# Changes to an antibody Fv against archaeal elongation factor 1-beta

Target, archaeal elongation factor 1-beta: MGKALVVFKVFSDPKNLDKVEEGLKNITIEDIKFQDIKREPIGFGIEVIRVGYIVPDKTDGLMPALEKAVEEVEGVNNVEMDGVNLIS

Starting Fv, with heavy and light chains each numbered sequentially: VH: QVQLQQSGAELVKPGASVKLSCKASGYNFNSKYMYWVKQRPGQGLEWIGEIRTRNGNTNFNEKFKSKATLTVDKSSSTAYMQLSSLTSEDSAVYYCTRGFTFKYWGQGTLVTVSA VL: DIQMTQSPASLSVSVGETVTITCRASENIVYTIAWYQQKQGKSPQLLVYAKSNLADGVPSRFSGSGSGTQYSLKINSLQSEDFGSYYCQHQYGSIYTFGGGTKLEIK

All structures and binding effects described here are computed predictions, not measurements.

1. Heavy Lys32 hydrogen-bonds to the backbone of target Glu71, Val73 and Val76 and rests against Glu72. Is heavy Lys32→His likely to strengthen binding? Result: No, it probably weakens it greatly, and the parent sequence stays. No reliable bound structure emerges. A rigid ring may fit poorly so close to the target's backbone.

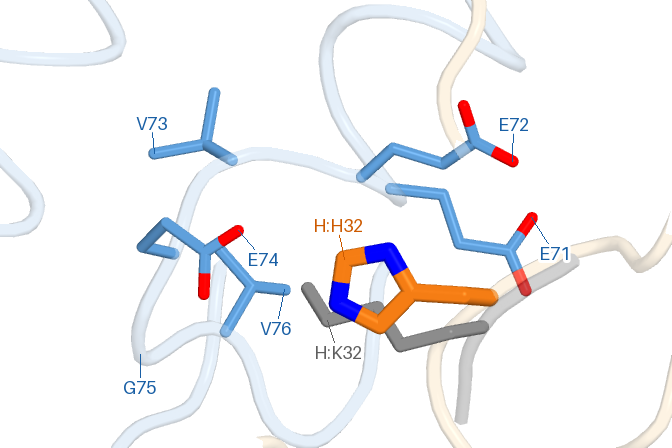
Heavy Lys32→His, with the old side chain gray, the new one orange and target residues Glu71 to Val76 blue. Each close-up shows one of several predicted models, with close polar atoms joined by dashes; the description keeps to bonds found in a majority of the models.

2. Heavy Tyr33 lies against target Lys68 and Glu72, and its backbone hydrogen-bonds to the latter. True or false: with heavy Tyr33→Trp, the Fv no longer binds as well as the parent sequence. Result: False; it is predicted to bind better, and the change is kept. Tryptophan preserves those contacts and adds a hydrogen bond to target Glu71, while light Tyr96 gains one to target Lys68. The added bonds to this helix plausibly explain the gain.

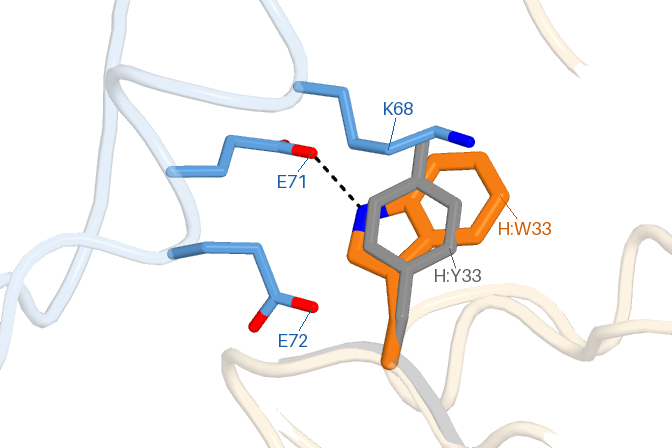
Heavy Tyr33→Trp beside target Lys68, Glu71 and Glu72.

3. Heavy Tyr35 hydrogen-bonds to target Glu72. Would the heavy Tyr35→Arg variant be a stronger or a weaker candidate? Result: Much weaker, by prediction. Arginine forms a salt bridge with target Glu72 but brings its positive charge near target Lys68. Heavy Trp33 and light Tyr31 also lose contacts. Repulsion and disturbed contacts probably outweigh the new bridge.

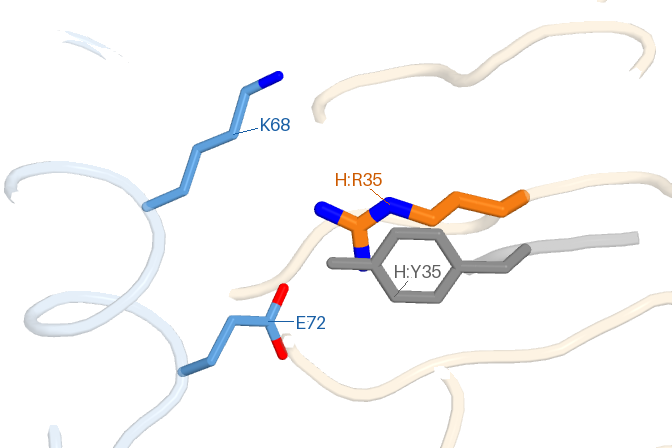
Heavy Tyr35→Arg with target Lys68 and Glu72.

4. Heavy Ser31 hydrogen-bonds to the backbone of target Val76 and touches Asn77. Heavy Phe100 packs against target Ile29, Lys68, Ala69 and Glu72, while heavy Tyr104 grazes target Glu74. How does heavy Ser31→Thr/Phe100→Tyr/Tyr104→Met affect recognition? Result: Predicted recognition suffers badly. The variant cannot be placed on the target with confidence, and no single change can be blamed.

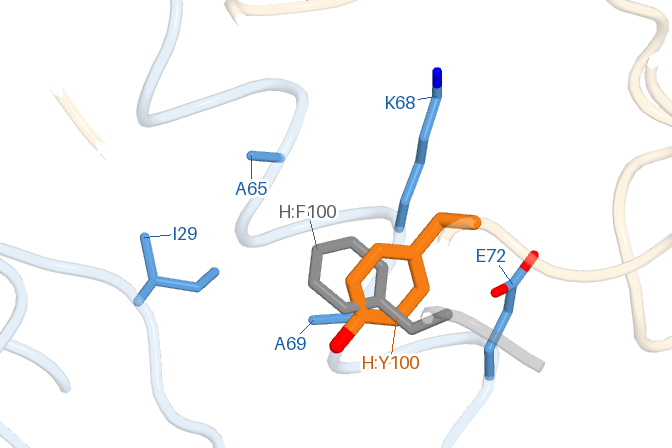
Heavy Phe100→Tyr with target Ile29, Ala65, Lys68, Ala69 and Glu72.

5. Heavy Arg54 hydrogen-bonds to target Asn78 and the backbone of Asn77, both in a strand. Does heavy Arg54→Lys make the Fv bind better? Result: No, computed binding stays about the same, and arginine is retained. Lysine holds only the bond to target Asn78, which, with the charge conserved, seems enough in this parent sequence.

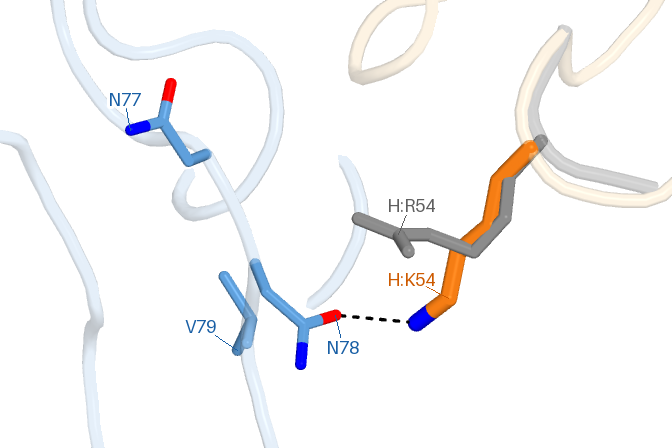
Heavy Arg54→Lys near target Asn77, Asn78 and Val79.

6. Heavy Arg98, in CDR-H3, forms a salt bridge with target Glu74. Suppose heavy Arg98→Tyr were present: would the Fv become a poorer binder? Result: Yes, a poorer one is predicted. Tyrosine leans on target Glu72, but the salt bridge goes, and heavy Ser31 lets go of target Val76 and Asn77. Contacts gained elsewhere apparently do not compensate; a positive side chain may better suit this acidic patch.

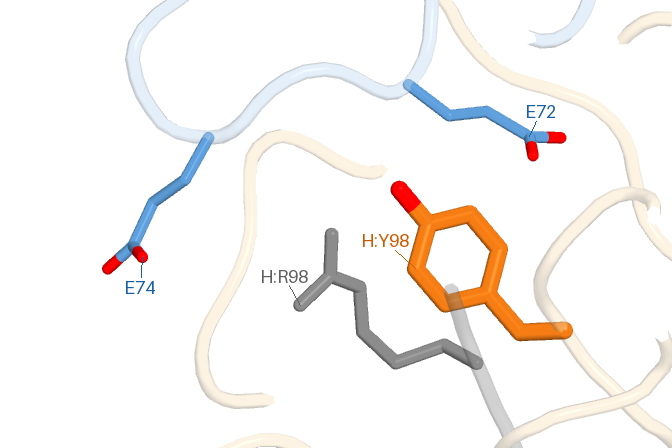
Heavy Arg98→Tyr with target Glu72 and Glu74.

7. Heavy Lys32, in CDR-H1, still bonds to the backbone of target Glu71, Val73 and Val76. Is heavy Lys32→Gly likely to strengthen binding? Result: Yes, the prediction improves, and the change joins heavy Trp33 in the parent sequence. The glycine backbone hydrogen-bonds to target Glu71. Heavy Asn28 and Ser31 gain bonds to the target backbone at Val76 and Glu71 respectively, although some contacts go, including the bond from heavy Trp33 to target Glu71. Removing the side chain may let the loop itself settle against the target.

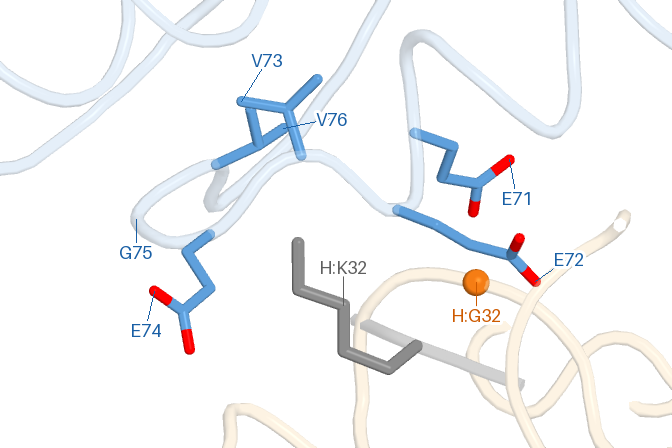
Heavy Lys32→Gly beside target residues Glu71 to Val76.

8. Light Tyr31, well engaged in the starting design, now only brushes target Glu30. True or false: with light Tyr31→Thr, the Fv no longer binds as well as the parent sequence. Result: False; it is expected to bind about as well, and tyrosine stays. Threonine makes marginal contact with target Glu30 and Leu62, so the ring seems to contribute little at this stage.

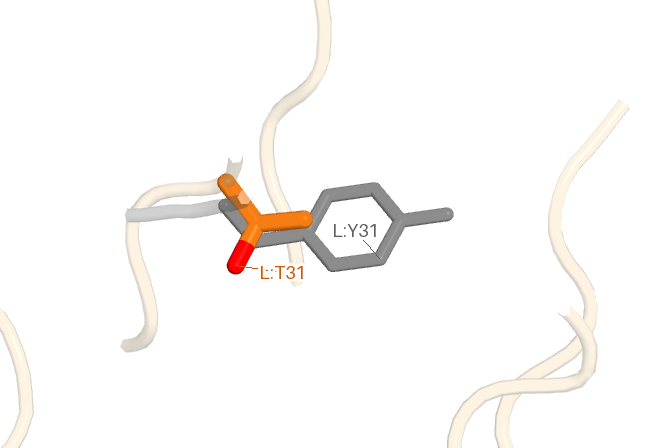
Light Tyr31→Thr, with no target residue near enough to draw.

9. Heavy Gly99, in CDR-H3, makes only faint contact with target Glu72. Would the heavy Gly99→Lys variant be a stronger or a weaker candidate? Result: Far weaker, the prediction suggests. There is no dependable complex to inspect. Although the nearby target surface is acidic, a long side chain may lack room, or the loop may need glycine's backbone freedom.

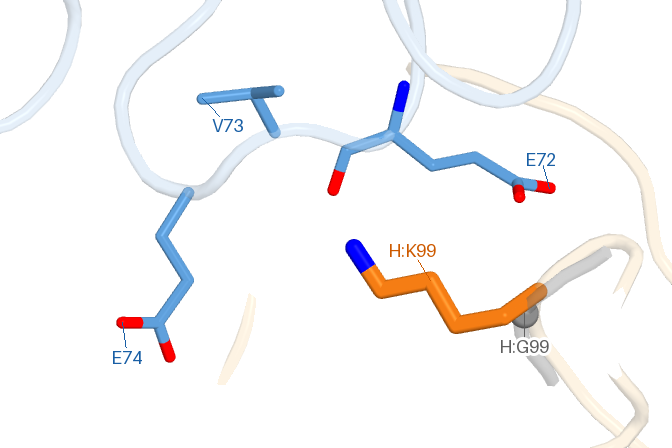
Heavy Gly99→Lys laid onto the parent's pose, with target Glu72, Val73 and Glu74.

10. With heavy Gly32 in place, heavy Arg54 bonds to the backbone of target Asn77 and rests on Asn78. What does heavy Arg54→Lys do to recognition here? Result: Modelled recognition suffers. Lysine again bonds to target Asn78, but heavy Ser31 and Gly32 lose their bonds to target Val76 and Glu71, and light Gln91 leaves target Ala65. The same change is neutral in variant 5, so the altered CDR-H1 may depend more on arginine's hold on the strand.

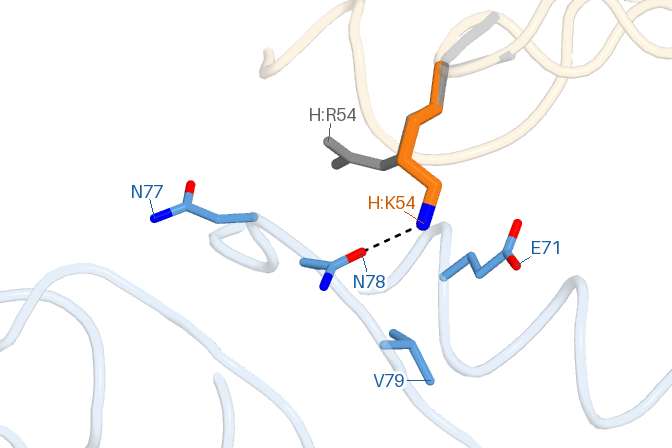
Heavy Arg54→Lys with target Glu71, Asn77, Asn78 and Val79.

11. Light Tyr96, in CDR-L3, hydrogen-bonds to target Lys68. Does light Tyr96→Gly make the Fv bind better? Result: No, it is predicted to bind much worse. Glycine makes no lasting target contact, and heavy Ser31 and Gly32 lose hydrogen bonds despite gains elsewhere. The tyrosine probably both secures target Lys68 and supports the surrounding interface.

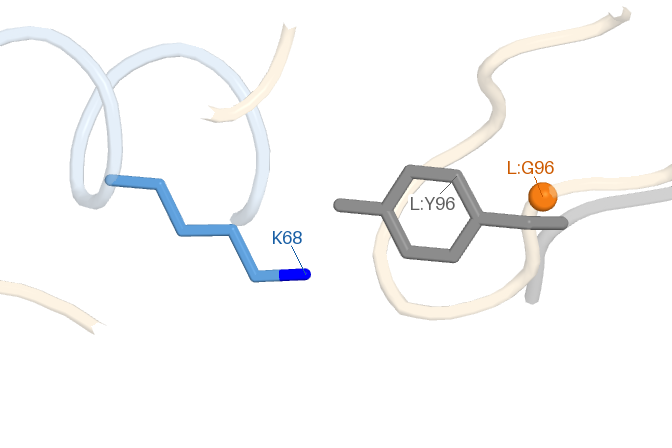
Light Tyr96→Gly beside target Lys68.

12. Heavy Gly32 bonds to target Glu71, heavy Glu50 forms a salt bridge with target Lys68, and heavy Arg54 contacts target Asn77 and Asn78. Suppose heavy Gly32→Arg/Glu50→Asp/Arg54→His were present: would the Fv become a poorer binder? Result: Yes, a far poorer one is predicted. The Fv docks differently, with the new arginine bridging to target Glu67, Glu71 and Glu80. The shorter aspartate loses target Lys68, and histidine simply rests on target Asn77. New salt bridges evidently do not guarantee improvement, though the three effects cannot be separated.

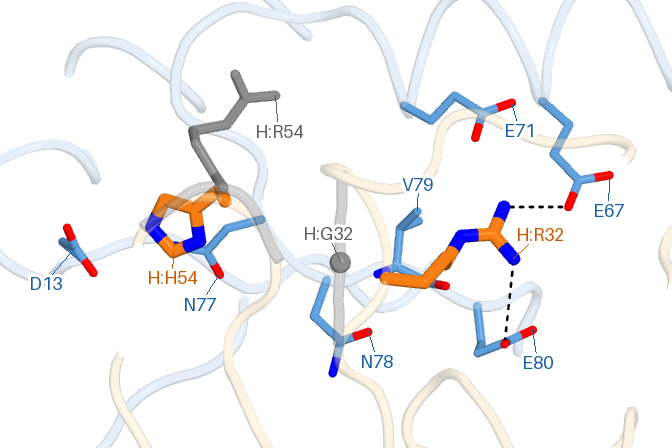
Heavy Gly32→Arg/Arg54→His, with the old Fv laid onto the new pose, near target residues including Glu67, Glu71, Asn77 and Glu80.

13. Light Tyr31, in CDR-L1, just reaches target Glu30. Is light Tyr31→Asp likely to strengthen binding? Result: No, predicted binding falls sharply. Aspartate also scarcely meets target Glu30, and heavy Ser31 loses its bond to target Val76. These contacts hardly explain so large a drop. Since neutral threonine is tolerated, repulsion from the acidic target loop is a reasonable guess.

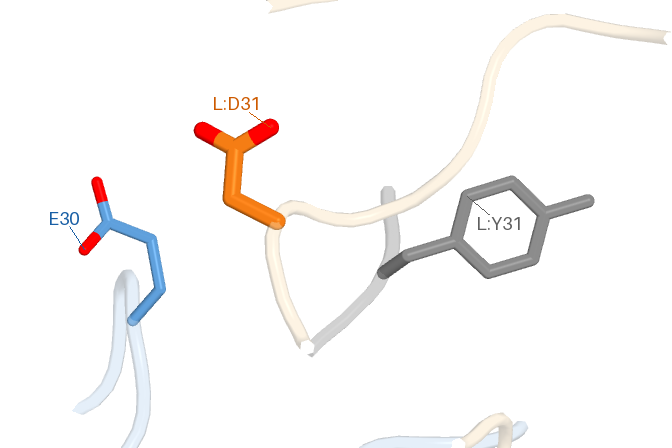
Light Tyr31→Asp near target Glu30.

14. Heavy Phe100 sits against target Ile29, Ala65, Lys68 and Ala69, its backbone bonded to Glu72. True or false: with heavy Phe100→Ile, the Fv no longer binds as well as the parent sequence. Result: True, it is computed to bind less well. Isoleucine reaches the same residues, though light Gln91 loses touch with target Ala65. A smaller, branched side chain may fill this space between loop and helix less fully than a ring.

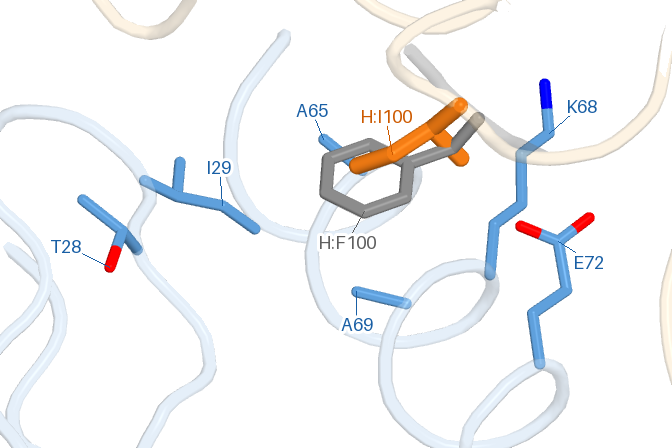
Heavy Phe100→Ile with target Thr28, Ile29, Ala65, Lys68, Ala69 and Glu72.

15. Heavy Asn57 has no stable target contact, heavy Phe100 lies between target Ile29 and the helix, and light Ser94 skims target Pro64 and Lys68. Would the heavy Asn57→Glu/heavy Phe100→Tyr/light Ser94→Trp variant be a stronger or a weaker candidate? Result: Stronger, by prediction, and all three changes are kept. Tyrosine retains the ring's contacts and adds a hydrogen bond to the backbone of target Thr28. Tryptophan packs against target Pro64 and Lys68, while heavy Glu57 remains unengaged. Either aromatic could help, but neither is tested alone, and heavy Tyr100 also appears in the unfavorable variant 4.

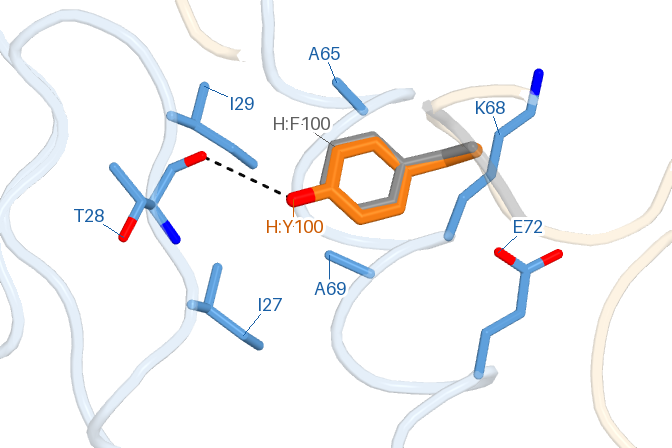
Heavy Phe100→Tyr with target Ile27 to Ile29, Ala65, Lys68, Ala69 and Glu72.

16. Light Ala50, in CDR-L2, touches target Thr28 and Ile29. What is the effect of light Ala50→Ile on recognition? Result: Predicted recognition suffers greatly, so alanine stays. Isoleucine touches only target Ile29. Light Lys51 gains a salt bridge to target Glu30, but light Thr32 and Ile33 lose their hydrogen bonds to that residue, and heavy Tyr100 loses its bond to target Thr28. The extra bulk probably displaces this target loop.

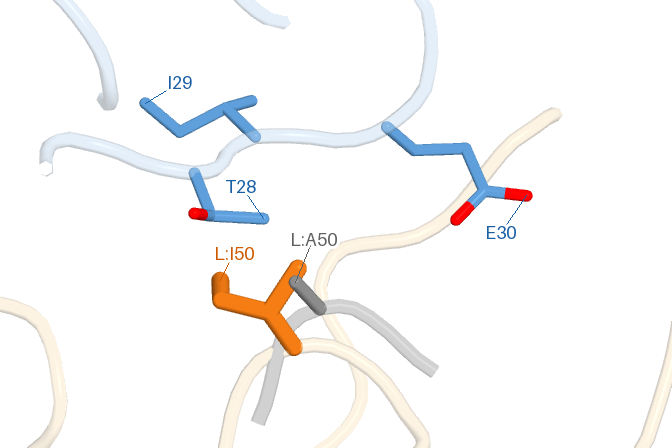
Light Ala50→Ile beside target Thr28, Ile29 and Glu30.

The best design is variant 15, which carries heavy Lys32→Gly/Tyr33→Trp/Asn57→Glu/Phe100→Tyr and light Ser94→Trp. Its interface is modelled confidently, and it is predicted to bind far better than the starting Fv.

Final sequence: VH: QVQLQQSGAELVKPGASVKLSCKASGYNFNSGWMYWVKQRPGQGLEWIGEIRTRNGETNFNEKFKSKATLTVDKSSSTAYMQLSSLTSEDSAVYYCTRGYTFKYWGQGTLVTVSA VL: DIQMTQSPASLSVSVGETVTITCRASENIVYTIAWYQQKQGKSPQLLVYAKSNLADGVPSRFSGSGSGTQYSLKINSLQSEDFGSYYCQHQYGWIYTFGGGTKLEIK

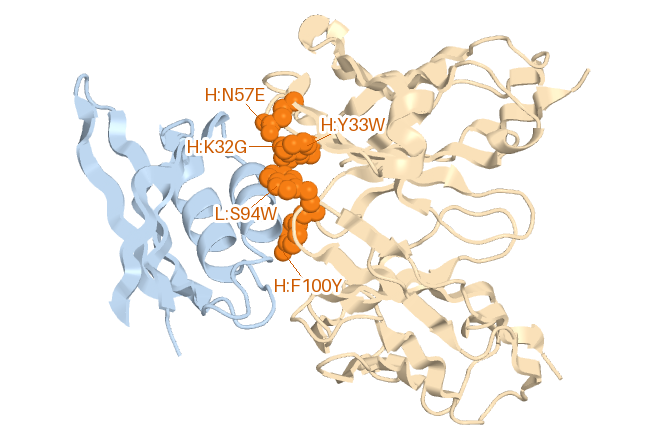
The final complex, with the target pale blue, the Fv pale orange and side chains that differ from the start as orange spheres.

The predictions favor a binder that surrounds the target helix with aromatic side chains and well-placed charges. Target Lys68 is held by heavy Trp33, Tyr35 and Glu50 and by light Trp94 and Tyr96. Target Glu71 pairs with heavy Arg52, and target Glu72 meets heavy Tyr35 and Arg98. Heavy position 100 does best with an aromatic ring spanning the helix and target Ile29. Small residues are favored at heavy 32, heavy 99 and light 50, where the loops seem to approach the target closely. Once heavy Gly32 is present, arginine is preferred over lysine at heavy 54.

The predictions argue against positive charge at heavy 35, near target Lys68, and negative charge at light 31, near target Glu30. They also discourage adding bulk at the small positions, exchanging heavy Arg98 for tyrosine, and removing the ring at heavy 100 or light 96.